# A helical minibinder against an antibiotic biosynthesis monooxygenase

The starting design is a 67-residue minibinder that sets two helices against an antibiotic biosynthesis monooxygenase from Pseudomonadota. The structures and binding changes described here are computational predictions, not experimental observations.

Target sequence, possibly one domain of the protein: MAMHVEVFRHRVDPDFQGEFDELYARMVTVVKGLKGYMSHKVFTAEDGEKVLIGYFEDFEAIEEWDVHPEHKYAKDRGKNGVFLEYDVVVAEVVEHHAMNFTGA

Starting binder: NDDDDEDEANFASHAVGFKKSNPEAGEEEVLAKIREFMRRRGYADVPDAEVDALARRVYRRAMEALA

The predicted pose of the binder on its target:
Amino acid sequence: MAMHVEVFRHRVDPDFQGEFDELYARMVTVVKGLKGYMSHKVFTAEDGEKVLIGYFEDFEAIEEWDVHPEHKYAKDRGKNGVFLEYDVVVAEVVEHHAMNFTGA
Amino acid sequence: NDDDDEDEANFASHAVGFKKSNPEAGEEEVLAKIREFMRRRGYADVPDAEVDALARRVYRRAMEALA
Repeated sequence: MAMHVEVFRHRVDPDFQGEFDELYARMVTVVKGLKGYMSHKVFTAEDGEKVLIGYFEDFEAIEEWDVHPEHKYAKDRGKNGVFLEYDVVVAEVVEHHAMNFTGA
Repeated sequence: NDDDDEDEANFASHAVGFKKSNPEAGEEEVLAKIREFMRRRGYADVPDAEVDALARRVYRRAMEALA
């Protein structure tokens, strides 16, 4: 089973920032409870766009994340209020090399 | 069509979330937010009268859901 990466680019509507913060904190708790979850990190671009990069042990972990009821709720809120825009890519990792990388 | 029905539900969800996050927002503020969201979601070229009519319907649906 191949490691998978999720790349989630997004911008939050300022009118919904508080709701986003609550949803994100809950989503971190949910996703870390999944057996195939490895790590994630959020980066902020110079213009304020955010990208979340997440690593999962296999596609089953991504699928378990995708169908989770709390994640489905958060996705609906993202689509209908929280995000001004977003883009999600899920990809299979074909090669991985690292030096002194903790994933933190 | 089926996309239009889904759109109205999504617009109402947006209005509910906006009102919950901004409880002091009046009717006109909520309507303006609904119209803004509609224009971002494919209604930018729809005549203003049609957008306003739909936004009022969405507003009523949202307020009923909040009651």

Along the binder's first helix, Asn10 rests against target Asn80, and Ser13 hydrogen-bonds to target Arg77. Binder His14 lies against target Phe16 and hydrogen-bonds to the backbone of target Asn80, while binder Phe18 covers the target loop at Asp15 and Phe16.

From the second helix, Lys33 forms salt bridges with target Asp13 and Asp15, Phe37 leans on target Asn80, and Arg41 hydrogen-bonds to the backbone of target Lys79. Each mutant is made from the running best, initially this design, and compared with it.

## S13L

The S13L mutant ranks worse and is set aside. Leucine has no hydroxyl to keep serine's hydrogen bond with target Arg77. That loss is a plausible cause, but the mutant cannot be placed reliably on the target, so its contacts are unknown.

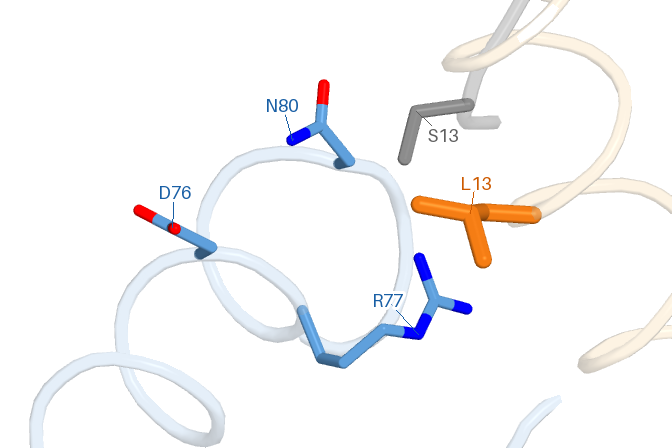
S13L, with the old side chain in gray, the new one in orange, and target Asp76, Arg77 and Asn80 in blue. Each close-up shows one of several predicted models, with close polar atoms joined by dashes; the discussion ignores those that don't recur across predictions.

## F18Y

With F18Y the design ranks about the same, and phenylalanine stays. Either ring lies against target Asp15 and Phe16, so the added hydroxyl appears tolerated. Elsewhere, binder Arg41 gains a hydrogen bond to target Asn80, while binder Lys33 loses its salt bridge to target Asp13 and its packing against Asp15.

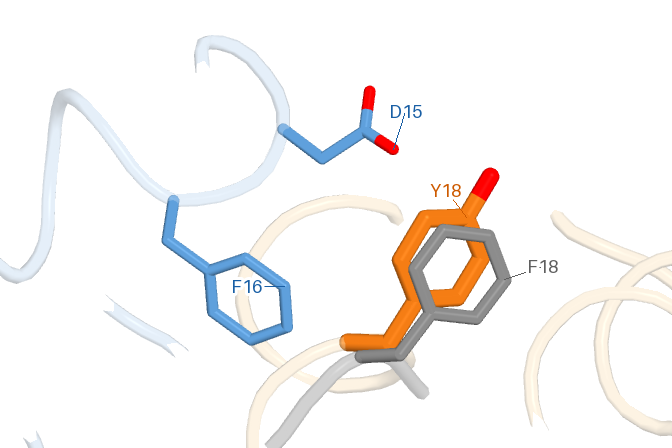
F18Y beside target Asp15 and Phe16.

## N22Y

The N22Y swap ranks worse. Binder Asn22 sits in a loop and only grazes target Asp15. A bulky ring may be hard to accommodate there, though the mutant's placement is too uncertain to show why it suffers.

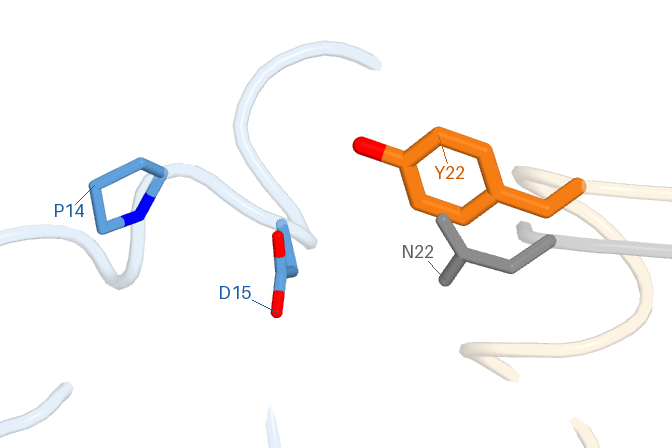
N22Y near target Pro14 and Asp15.

## S13F and F37Y

Together, S13F and F37Y rank worse. One removes the hydroxyl that bonds to target Arg77, and the other adds a hydroxyl to the ring against target Asn80. No dependable binding arrangement emerges, and the blame cannot be divided.

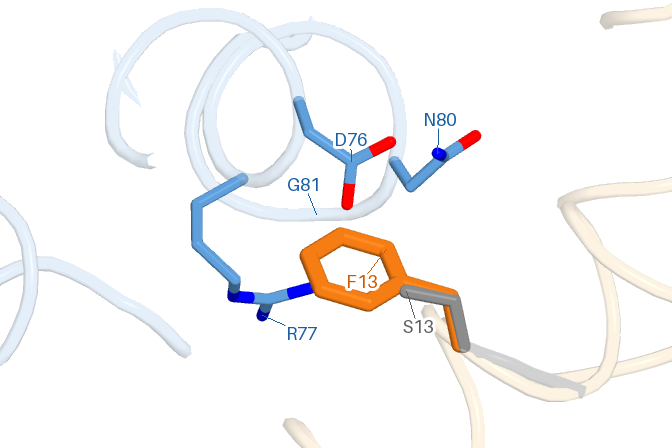
S13F, overlaid on the earlier design's pose, with target Asp76, Arg77, Asn80 and Gly81.

## H14M

H14M ranks far better and becomes the running best. Methionine keeps histidine's contact with target Phe16 and exchanges the backbone hydrogen bond at target Asn80 for packing against that residue. Its flexible, nonpolar chain probably fits between these target loops more readily than a ring. A hydrogen bond can be worth giving up, since its polar partners must shed water to form it.

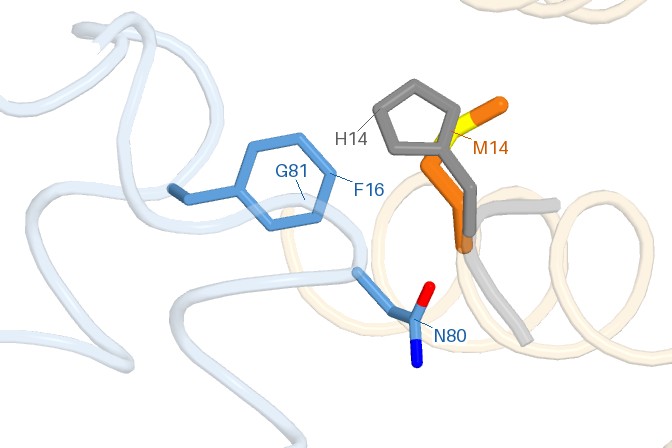
H14M among target Phe16, Asn80 and Gly81.

## M14F

The M14F mutant ranks worse, so methionine remains. Phenylalanine also meets target Phe16 and Asn80 and reaches Gly81, while binder Asn10 gains a hydrogen bond to target Asn80. However, binder Lys33 loses its bridge to target Asp13 and its packing against Asp15. The rigid ring may shift the binder at the expense of that acidic loop.

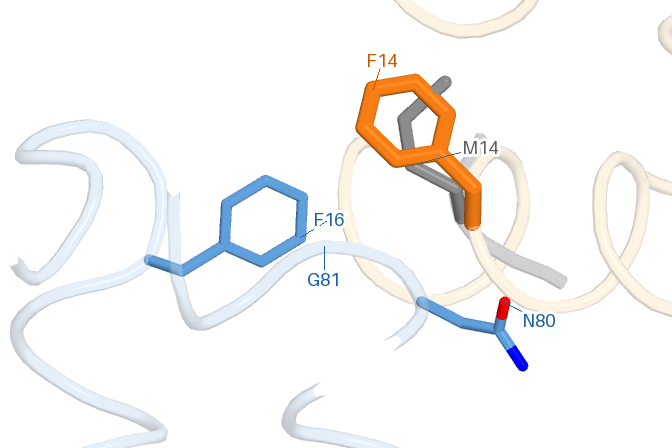
M14F with target Phe16, Asn80 and Gly81.

## R41Y

After R41Y, the design ranks far worse. Arginine hydrogen-bonds to the backbone of target Lys79, and tyrosine probably cannot reproduce the geometry of that long, flexible donor. The mutant has no well-defined position on the target.

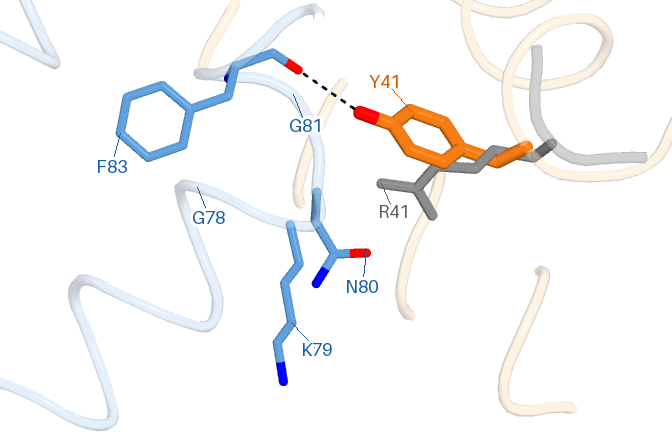
R41Y near target Lys79, Asn80, Gly81 and Phe83.

## F37H

F37H ranks worse than the running best. Phenylalanine sits against target Asn80, whereas histidine only brushes target Lys79, Asn80 and Gly81. The smaller, more polar ring seems to surrender packing without gaining a hydrogen bond.

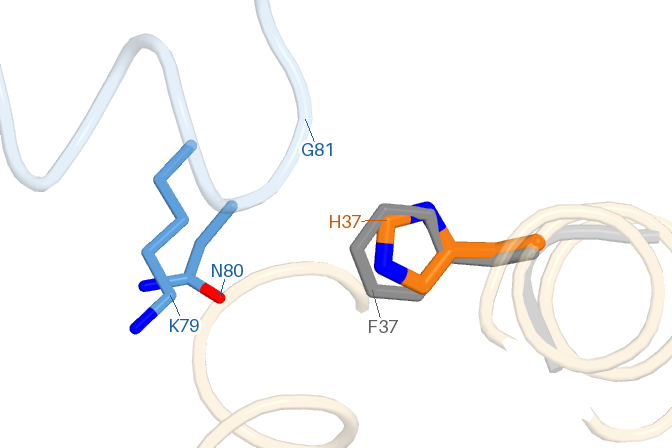
F37H facing target Lys79, Asn80 and Gly81.

## M14F and K19M

Combining M14F with K19M gives a mutant that ranks worse. Binder position 19 makes no lasting target contact as either residue. Phenylalanine again adds target Gly81 to methionine's contacts, and binder Lys33 suffers the same losses at the acidic loop. New hydrogen bonds, from binder Asn10 to target Asn80 and from binder Ser13 to target Asp76 and Arg77, apparently do not compensate.

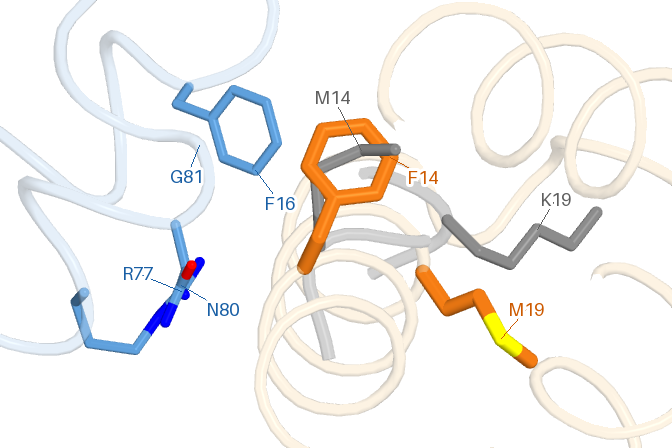
M14F and K19M with target Phe16, Arg77, Asn80 and Gly81.

## F18L

The F18L swap ranks far worse and leaves the binder's placement unresolved. Leucine is hydrophobic but lacks the flat face that covers target Asp15 and Phe16. Since tyrosine is tolerated here, the position appears to need an aromatic ring.

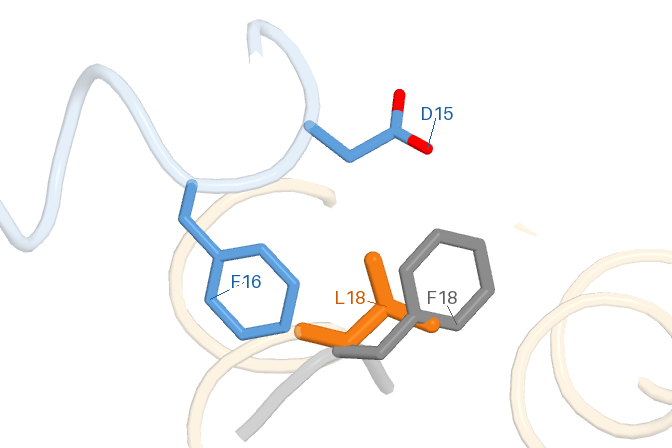
F18L next to target Asp15 and Phe16.

## K33R

With K33R the design ranks far worse. Lysine bridges target Asp13 and Asp15, and although arginine keeps the charge, it yields no trustworthy model of the complex. Lysine's compact ammonium tip may suit these carboxylates better than a broad guanidinium group.

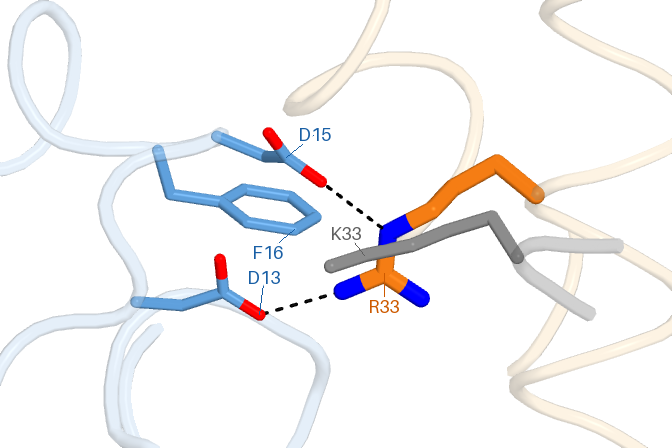
K33R beside target Asp13, Asp15 and Phe16.

## S13E

S13E ranks better and joins H14M in the running best. In the Met14 design, serine only skims target Arg77 and Asn80. Glutamate lies against both and forms a salt bridge with Arg77. It also approaches the like charge of target Asp76, but the new contacts seem to outweigh that repulsion. Neither leucine nor phenylalanine could offer this charge pairing.

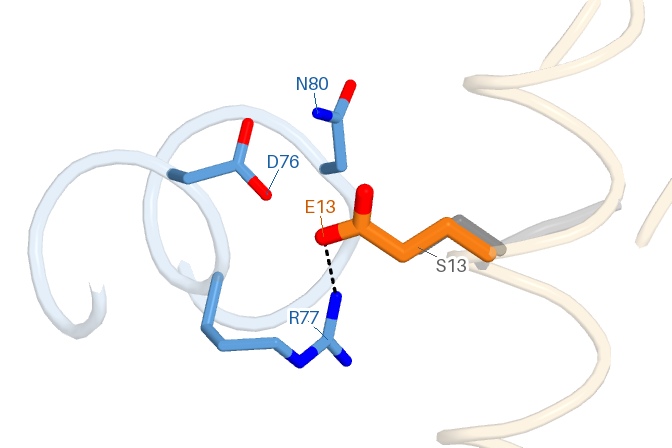
S13E with target Asp76, Arg77 and Asn80.

## N10Y and E13Q

The mutant carrying N10Y and E13Q ranks far worse. Tyrosine adds bulk where asparagine meets target Asn80, and glutamine removes the charge that pairs with target Arg77. Either or both could be responsible, and the predicted complex is too uncertain to help.

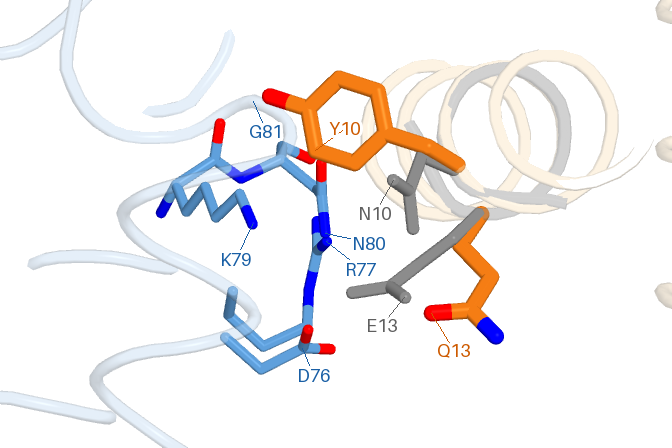
N10Y and E13Q, overlaid on the earlier design's pose, near target Asp76, Arg77, Lys79 and Asn80.

## E13D and R40K

Paired, E13D and R40K rank far worse. Aspartate, one carbon shorter than glutamate, loses the salt bridge to target Arg77 and the packing there and at Asn80, yet stays near the negative Asp76. Binder Arg40 bridges to target Asp13 in the running best, whereas lysine merely grazes target Leu84. Binder Lys33 gains contact with target Phe16, but each swap removes a charge pair, so both may contribute.

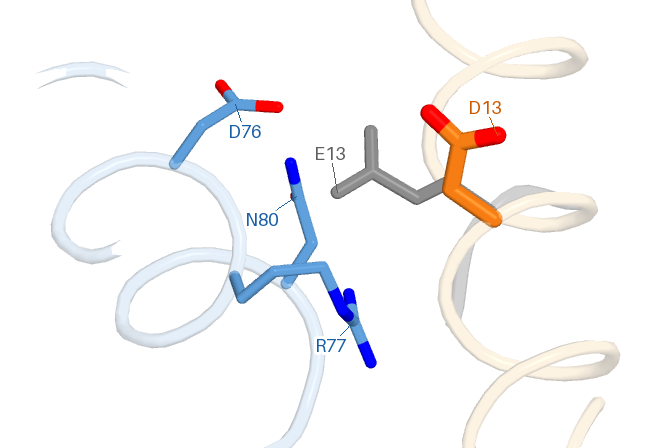
E13D alongside target Asp76, Arg77 and Asn80.

## K33E and F37H

K33E with F37H ranks far worse. Glutamate replaces the positive partner of target Asp13 and Asp15 with a charge expected to repel them. Histidine, replacing the ring against target Asn80, is already unfavorable alone. The mutant finds no clear seat on the target, and the share due to charge reversal is unknown.

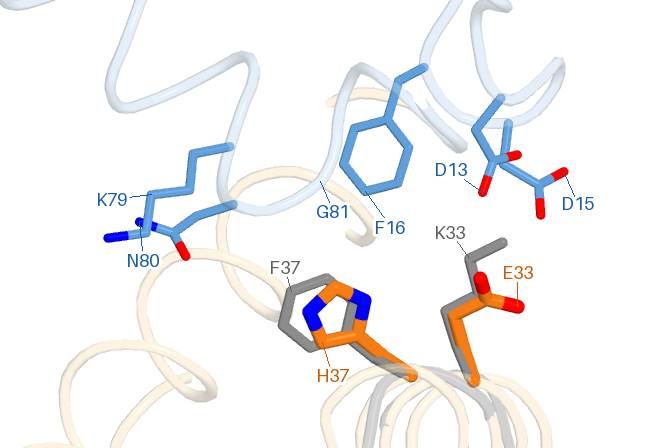
K33E and F37H, overlaid on the earlier design's pose, with target Asp13, Asp15, Lys79 and Asn80.

## A12V and S21N

With A12V and S21N the design ranks better, and both swaps are carried forward. Binder Ser21 makes only glancing contact with target Asp15, Phe16 and Glu19. The longer asparagine settles against Phe16 and hydrogen-bonds to both the backbone and side chain of Glu19. Binder Glu13 also gains a hydrogen bond to target Asn80.

Neither alanine nor valine at binder position 12 touches the target consistently. The new contacts offer a plausible explanation, but neither swap is tested alone, so the gain belongs to the pair.

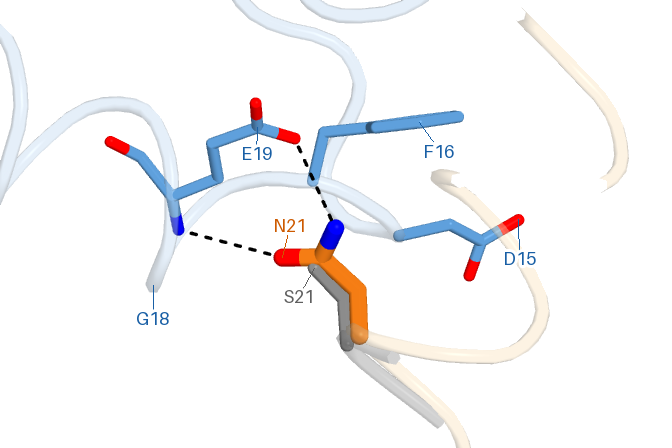
S21N among target Asp15, Phe16, Gly18 and Glu19.

## F37L

The F37L mutant ranks far worse. Where phenylalanine meets target Asn80, leucine holds no steady contact. Binder Asn10 and Glu13 lose their hydrogen bonds to that asparagine, binder Met14 leaves target Phe16, and binder Glu36 approaches the like charges of target Asp13 and Asp15. Taken with the histidine result, this suggests that the phenyl ring helps orient the whole binder.

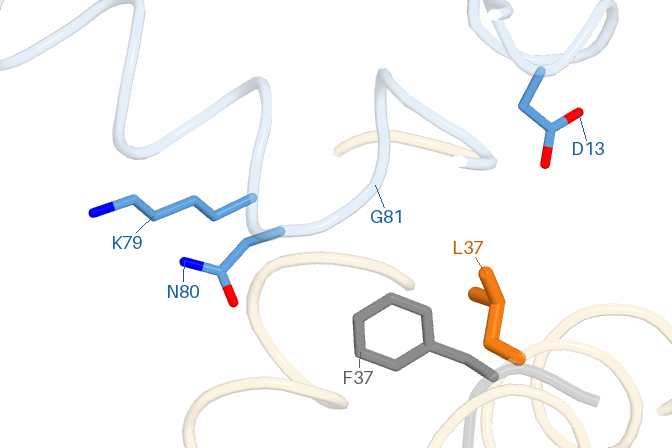
F37L with target Asp13, Lys79, Asn80 and Gly81.

## R40Y

R40Y ranks far worse. In the running best, arginine now lies against Leu84 in a target strand and hydrogen-bonds to its backbone. A stiff tyrosine may be unable to do both, although no reliable structure shows where it goes.

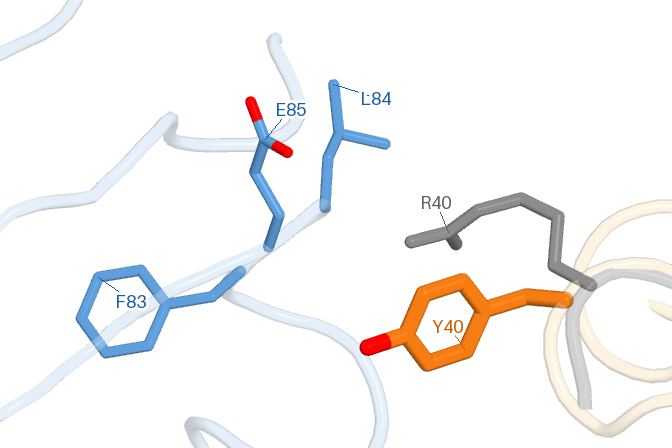
R40Y, overlaid on the earlier design's pose, beside target Phe83, Leu84 and Glu85.

## M14E and R41Y

Made together, M14E and R41Y rank far worse, with no settled binding geometry. Glutamate puts a charge where methionine nestles against target Phe16 and Asn80, and tyrosine replaces the donor to the backbone of target Lys79. Since R41Y alone ranks far worse, this says little about M14E itself.

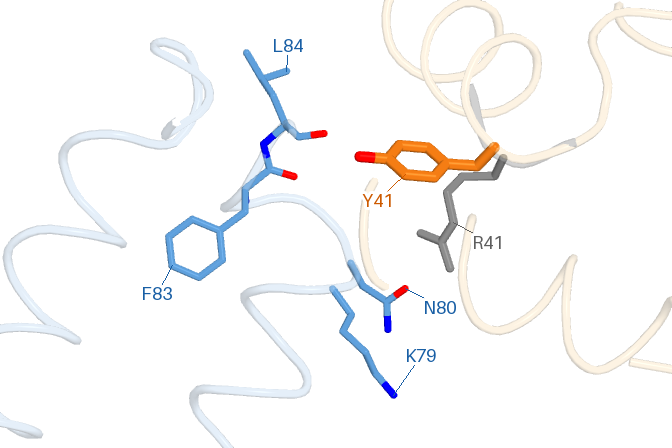
R41Y, overlaid on the earlier design's pose, near target Lys79, Asn80, Phe83 and Leu84.

## The final design

The overall best carries A12V, S13E, H14M and S21N. It ranks far better than the starting design, and its interface is predicted with confidence.

Final binder: NDDDDEDEANFVEMAVGFKKNNPEAGEEEVLAKIREFMRRRGYADVPDAEVDALARRVYRRAMEALA

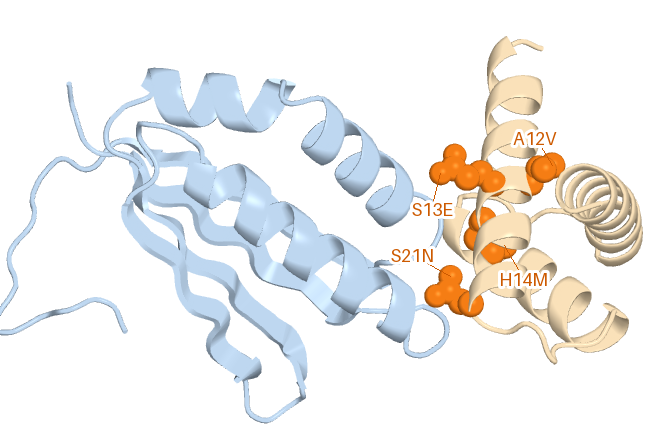
The final complex, with the target in pale blue, the binder in pale orange, and side chains that differ from the start as orange spheres.

## What this target wants from a binder

The predictions favor closely fitted packing around target Phe16 and Asn80. Flexible methionine at binder position 14 spans them, phenylalanine or tyrosine at 18 covers Phe16 and Asp15, and phenylalanine at 37 meets Asn80. The choices to avoid are histidine or phenylalanine at 14, leucine at 18 or 37, and histidine at 37.

Around this center, the favored charges also have a particular reach and shape. Lysine at binder position 33 serves target Asp13 and Asp15, where even arginine ranks far worse. Glutamate at 13 reaches target Arg77, whereas leucine ranks worse than serine, and aspartate, tried only alongside another swap, loses the bridge.

At the rim, the predictions favor polar side chains that can hydrogen-bond to the target backbone: binder Asn22 to Asp15, Arg40 to Leu84, and Arg41 to Lys79. Tyrosine is disfavored at each. Binder Asn10 against target Asn80 and binder Asn21 against target Glu19 complete the modelled polar network, though the evidence for each comes from paired swaps.